User: How does an antibody grip a patch of strands and loops where rings, charges and exposed backbone lie side by side? The target is a PilZ domain-containing protein from Sphingomonas.

Target: MSVQPIDAHEQRANLRLTLHAEGRLSEPYAGQHGIELLDISSTGARISTYRRFHTGQTLYLTVDQLRSIKCEVRWSRPGEVGVAFERPLHVAILEHLAAAHRT

Starting antibody Fv: VH: EVQLVQSGAEVKKPGSSVKVSCKASGYTSNDYSISWVRQAPGQGLEWMGVIAPIFDETNYAQKFQGRVTITADESTSTAYMELSSLRSEDTAVYYCARQDSDAKGVFDYWGQGTLVTVSS VL: NFMLTQPHSVSESPGKTVTISCTRSSGSIDDEPVQWYQQRPGSAPTTVIYENNKRASGVPDRFSGSIDSSSNSASLTISGLKTEDEADYYCQSYDSRTENVVFGGGTKLTVL

Folding the sequences together gives this model.
Amino acid sequence: MSVQPIDAHEQRANLRLTLHAEGRLSEPYAGQHGIELLDISSTGARISTYRRFHTGQTLYLTVDQLRSIKCEVRWSRPGEVGVAFERPLHVAILEHLAAAHRT
Amino acid sequence: EVQLVQSGAEVKKPGSSVKVSCKASGYTSNDYSISWVRQAPGQGLEWMGVIAPIFDETNYAQKFQGRVTITADESTSTAYMELSSLRSEDTAVYYCARQDSDAKGVFDYWGQGTLVTVSS
Amino acid sequence: NFMLTQPHSVSESPGKTVTISCTRSSGSIDDEPVQWYQQRPGSAPTTVIYENNKRASGVPDRFSGSIDSSSNSASLTISGLKTEDEADYYCQSYDSRTENVVFGGGTKLTVL
Repeated sequence: MSVQPIDAHEQRANLRLTLHAEGRLSEPYAGQHGIELLDISSTGARISTYRRFHTGQTLYLTVDQLRSIKCEVRWSRPGEVGVAFERPLHVAILEHLAAAHRT
Repeated sequence: EVQLVQSGAEVKKPGSSVKVSCKASGYTSNDYSISWVRQAPGQGLEWMGVIAPIFDETNYAQKFQGRVTITADESTSTAYMELSSLRSEDTAVYYCARQDSDAKGVFDYWGQGTLVTVSS
Repeated sequence: NFMLTQPHSVSESPGKTVTISCTRSSGSIDDEPVQWYQQRPGSAPTTVIYENNKRASGVPDRFSGSIDSSSNSASLTISGLKTEDEADYYCQSYDSRTENVVFGGGTKLTVL
């Protein structure tokens, strides 16, 4: 049963998906690592990883063979990192991820 | 079959600049970072900086910040290192080295080295 | 950046075992993997050990790498020493705070 948003345009702009998507997280000078994407919105993501990062560090997120997404680390804790995107993701990207990772 | 082939030796005057090339073959060069490492005669290895062409990102050791510029030309699969305001202490062999895509900070292939001599 | 300190030189006889140390000055040796490179005179370095203890392709199993968290150090061990092992050896790690590669000062191995 699909959910009908009250204001589809406003809800798409604020949509946060909870998912368990495999991806890769790249440190541009130090290689890339397999990760699990836990949630994502137009402005950021929460990522499961054993790696630690510094607040302000630049990373690149890749999911579903989409173009790498430039991120900045907002926080890092054991097992998890939160990132903000340099530019908001287009809603079509979020719609693709929602369709590709439904359980 | 991976190869990194560097430009030939150079003799430079103090105050000038040098630009060393590193041509990659046997792999998709845009997918790998290239570091530059130098070695003065009788001395150890000294990391200068890196370019990650796929992300258009560079990072330089603080010692060289402001004097070094590392670039890449995807169409020719060639990385370049330019060092300006040369002084005699910059006399060294300059290497390019490819970083492994899956292992943090690991160099898997090295160029043959380029001797740069700075003398008056 | 942190520093990696190696002995300036070591020497040992053919057939014996030598260990080259690599001590990290700040932060933990466990934070980032350690590599070891061999450099013969007039040649570019070649990888011997990567990711603390993995041998590069074609490297004899008499070369081994290890980490000692208590002394904050890495070690390269060469057993059954051969005259062809005479070279300079460098350890290398990565400083994640600065995103810089860090080399040790190098160790000259003489086989007598």

Model: It has to cover nonpolar surface while finding partners for the polar groups it buries. Every structure and outcome here is a computed estimate, presumably reasonable but not measured. Numbering runs sequentially along each chain, not by an antibody scheme.

User: What happens in a trial of heavy-chain Ala52Tyr with Glu57Asp?

Model: Both original residues touch target Pro28. Glu57 also hydrogen-bonds to target Tyr29 and Tyr60 and forms a salt bridge with Lys70. The variant is predicted to bind more weakly than the start. No reliable pose emerges, so crowding by tyrosine and aspartate's shorter reach are only possibilities.

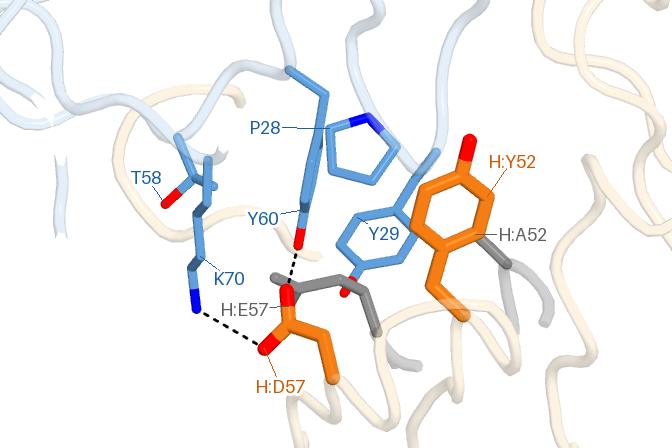
Heavy-chain Ala52Tyr and Glu57Asp near target Pro28, Tyr29, Tyr60 and Lys70, with old side chains gray, new ones orange and target residues blue. Each close-up shows one of several predicted models, with close polar atoms joined by dashes; only those that persist from model to model count as bonds in the text.

User: And light-chain Val101Phe?

Model: Valine has no consistent target contact. This design is predicted to bind far more tightly and becomes the best design so far. Phenylalanine reaches target Tyr29, probably filling space that valine leaves empty, although heavy-chain Ala52 loses touch with target Pro28.

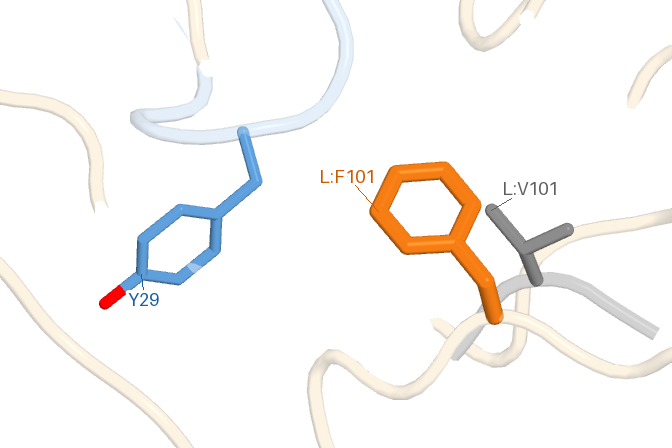
Light-chain Val101Phe beside target Tyr29.

User: What about adding heavy-chain Asn59Ile and light-chain Tyr94Leu?

Model: Asn59 rests against target Tyr29, and Tyr94 against target Ala30. Predicted binding is much weaker. Isoleucine keeps its contact, but leucine only grazes Ala30, and light-chain links to target Arg51 and His54 disappear. The light chain may sit less snugly, though either mutation could be responsible.

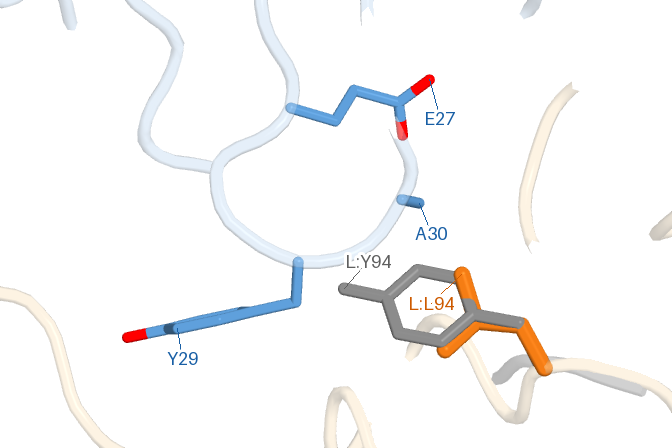
Light-chain Tyr94Leu near target Glu27, Tyr29 and Ala30.

User: How does heavy-chain Ser33Tyr fare?

Model: Serine just brushes target Tyr29. With tyrosine, the antibody is predicted to bind far more weakly. Its placement is uncertain, but there is plausibly no room for a ring so near the target loop.

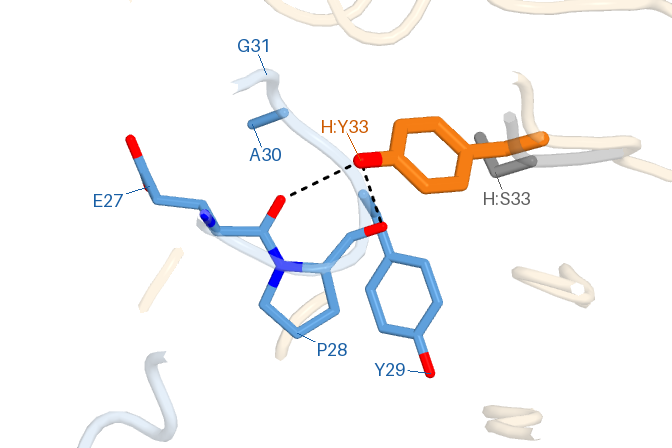
Heavy-chain Ser33Tyr beside target Pro28, Tyr29 and Ala30.

User: What does heavy-chain Lys104Tyr do?

Model: Lysine hydrogen-bonds to the backbone of target Gln32. The mutant is predicted to bind more tightly, so Tyr104 is carried forward. It lies against target Glu27, Ala30, Gly31, Gln32, His33 and Arg51, and hydrogen-bonds to the Gly31 backbone. A broad, neutral ring probably suits this surface better than a flexible positive chain near arginine. Heavy-chain Tyr32 also gains contacts with target Glu27 through Tyr29.

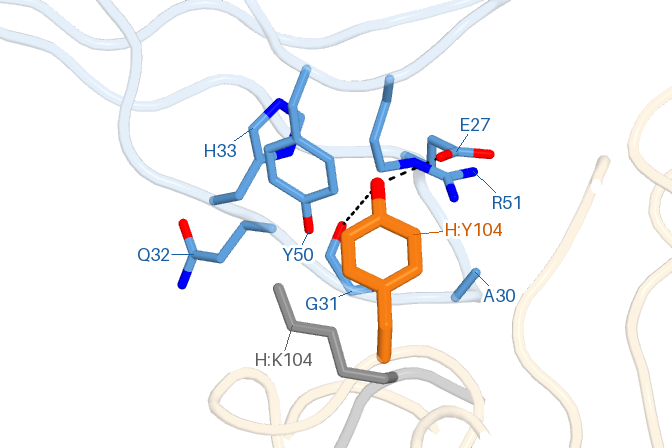
Heavy-chain Lys104Tyr among target Glu27, Gly31, Gln32, His33 and Arg51.

User: And heavy-chain Asp31Asn?

Model: Aspartate makes no lasting contact with the target. Predicted binding is about the same, and Asp31 stays. Asparagine makes none either, which may be why removing the charge matters little.

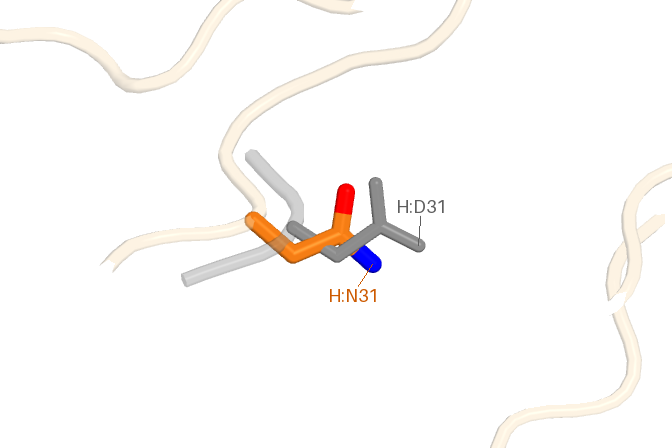
Heavy-chain Asp31Asn, with no target residue close enough to draw.

User: What about light-chain Ser96Leu?

Model: Serine hydrogen-bonds to target His54. The variant is predicted to bind about as tightly, and is not kept. Leucine contacts target Phe53, His54 and Gln57, perhaps trading the hydrogen bond for packing of similar worth.

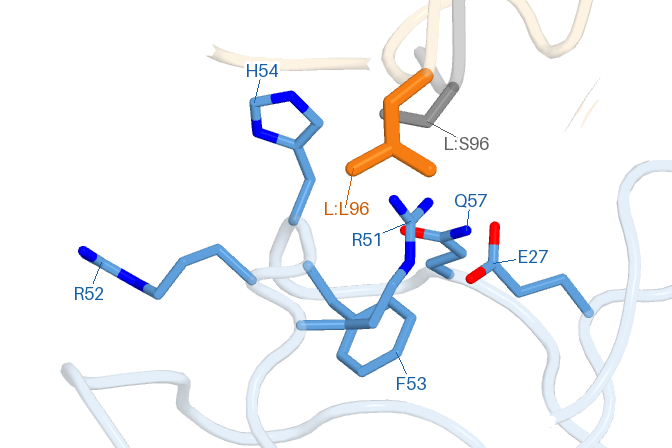
Light-chain Ser96Leu near target Phe53, His54 and Gln57.

User: And its neighbor, light-chain Arg97Leu?

Model: Arginine leans on target His54 and hydrogen-bonds to it. Modelled binding hardly changes, so Arg97 remains. Leucine preserves the packing without the bond, suggesting that the bond adds little.

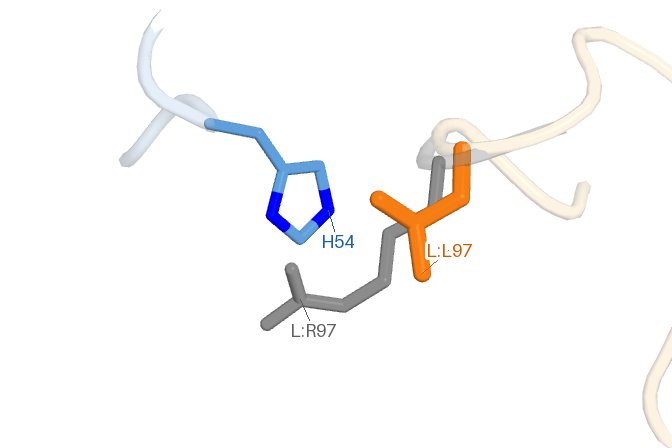
Light-chain Arg97Leu beside target His54.

User: What comes of heavy-chain Glu57Phe?

Model: Glutamate lies along target Pro28, Tyr29 and Tyr60, hydrogen-bonding to Tyr60 and pairing with Lys70. Far weaker binding is predicted. There is no dependable pose to inspect, but a nonpolar ring cannot replace either polar interaction, which is a likely cost.

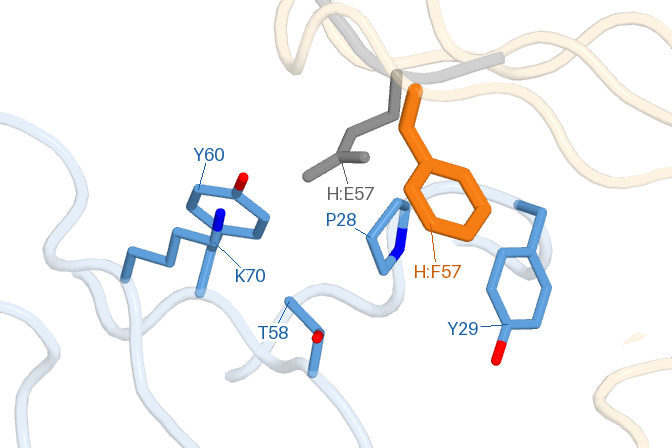
Heavy-chain Glu57Phe near target Pro28, Tyr29, Tyr60 and Lys70.

User: How about heavy-chain Tyr104Pro with light-chain Arg97Tyr?

Model: Tyr104 covers the patch around target Gly31 and Arg51, while Arg97 holds target His54. This combination is predicted to bind more weakly. Proline touches only Gly31, and the new tyrosine meets His54 without a hydrogen bond. Since light-chain position 97 tolerates leucine, the lost heavy-chain ring is the likelier cause, though this trial does not isolate it.

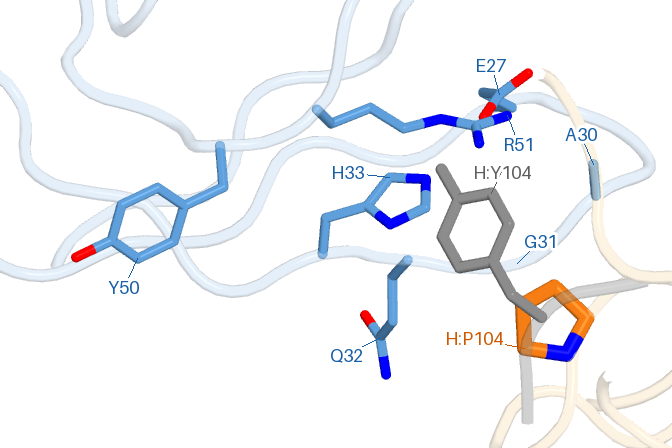
Heavy-chain Tyr104Pro among target Glu27, Gly31, His33 and Arg51.

User: And heavy-chain Glu57Tyr with light-chain Tyr94Leu?

Model: Glu57 has its polar links to target Tyr60 and Lys70, and Tyr94 touches target Ala30. The result is predicted to bind much more weakly than the best design so far. Tyr57 contacts target Pro28 and Tyr29 but loses both links, while Leu94 meets Tyr29 instead of Ala30. Either loss may contribute.

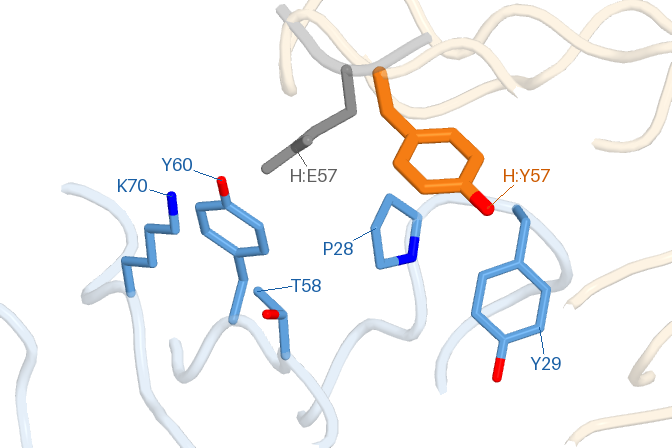
Heavy-chain Glu57Tyr near target Pro28, Tyr29, Tyr60 and Lys70.

User: What happens with heavy-chain Asp31Asn and Ala103Ile together?

Model: Asp31 has no regular target partner, and Ala103 only skims target Ala30. This design is predicted to bind more tightly, and both mutations are kept. Asn31 brushes target Ser26 and Gln32, Ile103 still only skims Ala30, and heavy-chain Tyr32 loses its hold on target Glu27 through Tyr29, so the contacts do not explain the gain. Asp31Asn alone makes little difference, which points to isoleucine or the combination.

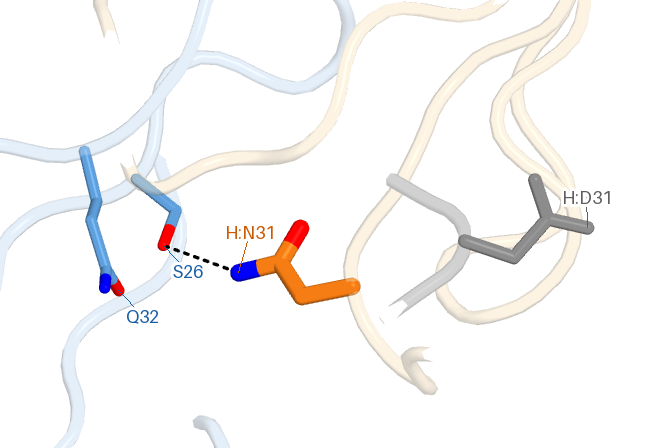
Heavy-chain Asp31Asn near target Ser26 and Gln32, with the old binder laid onto the new pose.

User: What about heavy-chain Phe55Leu?

Model: The ring spans target Ser26, Pro28 and Tyr60. Predicted binding weakens, so Phe55 stays. Leucine retains Pro28 and Tyr60 but misses Ser26, probably because it covers less surface.

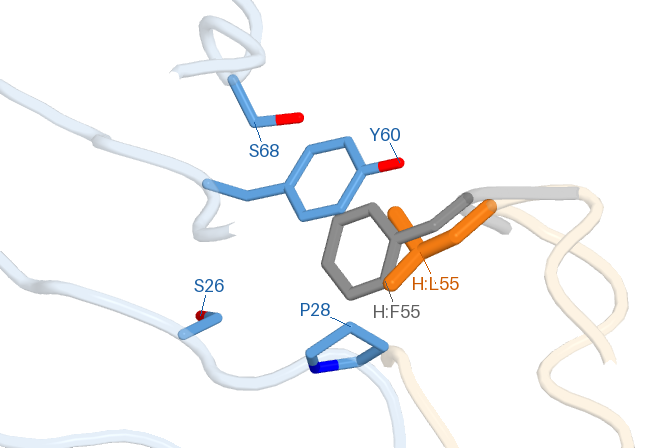
Heavy-chain Phe55Leu beside target Ser26, Pro28 and Tyr60.

User: And heavy-chain Gln99Ile?

Model: Glutamine touches target Ala30 and hydrogen-bonds to its backbone. Expected binding is essentially unchanged, and Gln99 remains. Isoleucine scarcely reaches target Tyr29 and Ala30, but a new hydrogen bond from heavy-chain Asp102 to target Gln32 may compensate.

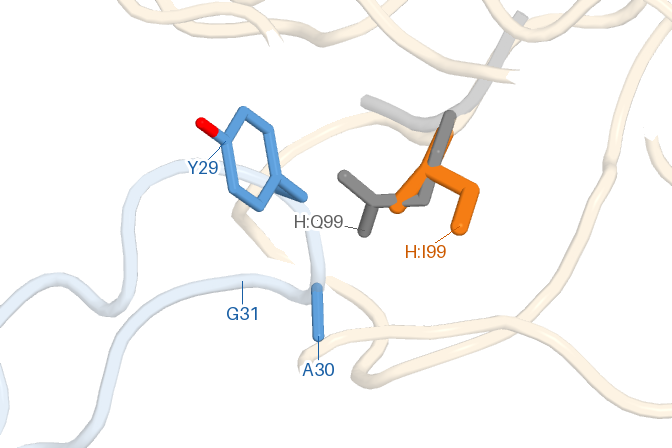
Heavy-chain Gln99Ile near target Tyr29, Ala30 and Gly31.

User: How do heavy-chain Gly105Tyr and light-chain Glu32Ala fare together?

Model: Gly105 shares a backbone hydrogen bond with target Ala30, and Glu32 forms a salt bridge with target Arg51. The variant is predicted to bind far more weakly. Both interactions vanish. Tyr105 touches Ala30 and hydrogen-bonds to target Glu27 and Arg51, but heavy-chain Tyr104 loses its packing against those two. The new ring may displace its neighbor, though the missing salt bridge could matter as much.

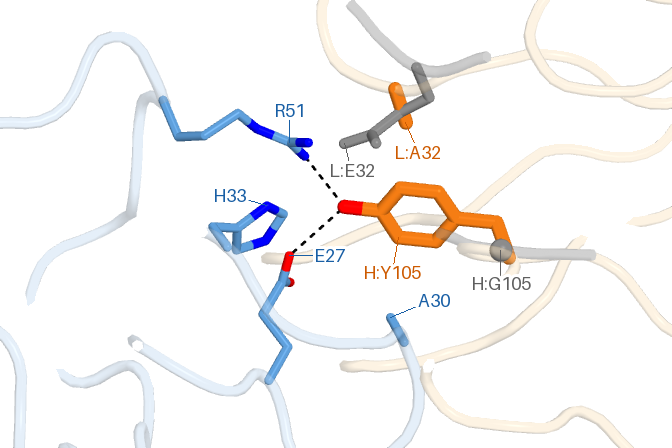
Heavy-chain Gly105Tyr and light-chain Glu32Ala near target Glu27, Ala30, His33 and Arg51.

User: Which design ranks best overall?

Model: It carries light-chain Val101Phe and heavy-chain Asp31Asn, Ala103Ile and Lys104Tyr. It is predicted to bind far more tightly than the start, with a confidently modelled interface.

Its sequence: VH: EVQLVQSGAEVKKPGSSVKVSCKASGYTSNNYSISWVRQAPGQGLEWMGVIAPIFDETNYAQKFQGRVTITADESTSTAYMELSSLRSEDTAVYYCARQDSDIYGVFDYWGQGTLVTVSS VL: NFMLTQPHSVSESPGKTVTISCTRSSGSIDDEPVQWYQQRPGSAPTTVIYENNKRASGVPDRFSGSIDSSSNSASLTISGLKTEDEADYYCQSYDSRTENFVFGGGTKLTVL

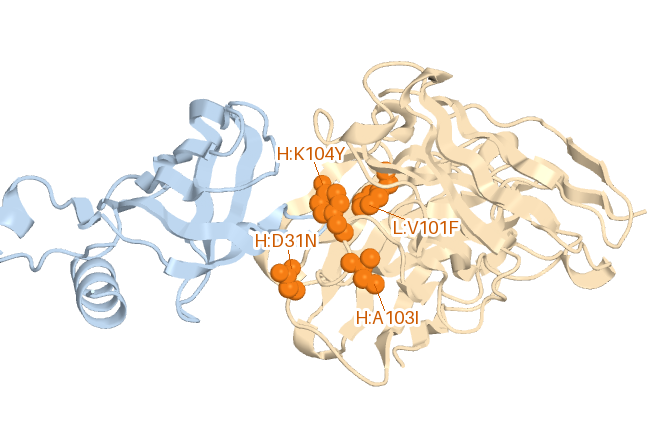
The whole final complex, with the target pale blue, the binder pale orange and side chains that differ from the start as orange spheres.

User: So what does this target want from a binder?

Model: The predictions favor enclosing the target loop from Pro28 to Ala30 with aromatic rings: light-chain Phe101 against Tyr29, heavy-chain Phe55 over Pro28, and heavy-chain Tyr104 across Ala30, where it also hydrogen-bonds to target Glu27 and Arg51. They favor glutamate at heavy-chain position 57, with the charge and reach to engage target Tyr60 and Lys70.

Added bulk is not welcome everywhere: the predictions argue for keeping heavy-chain Ser33 small and avoiding rings at heavy-chain position 57. Less certainly, since the evidence comes from paired mutations, they favor heavy-chain Ile103 and retaining heavy-chain Ala52, Asn59 and Gly105 and light-chain Glu32 and Tyr94. There appears to be more freedom at light-chain positions 96 and 97, which each accept leucine, and at heavy-chain position 99, which accepts isoleucine.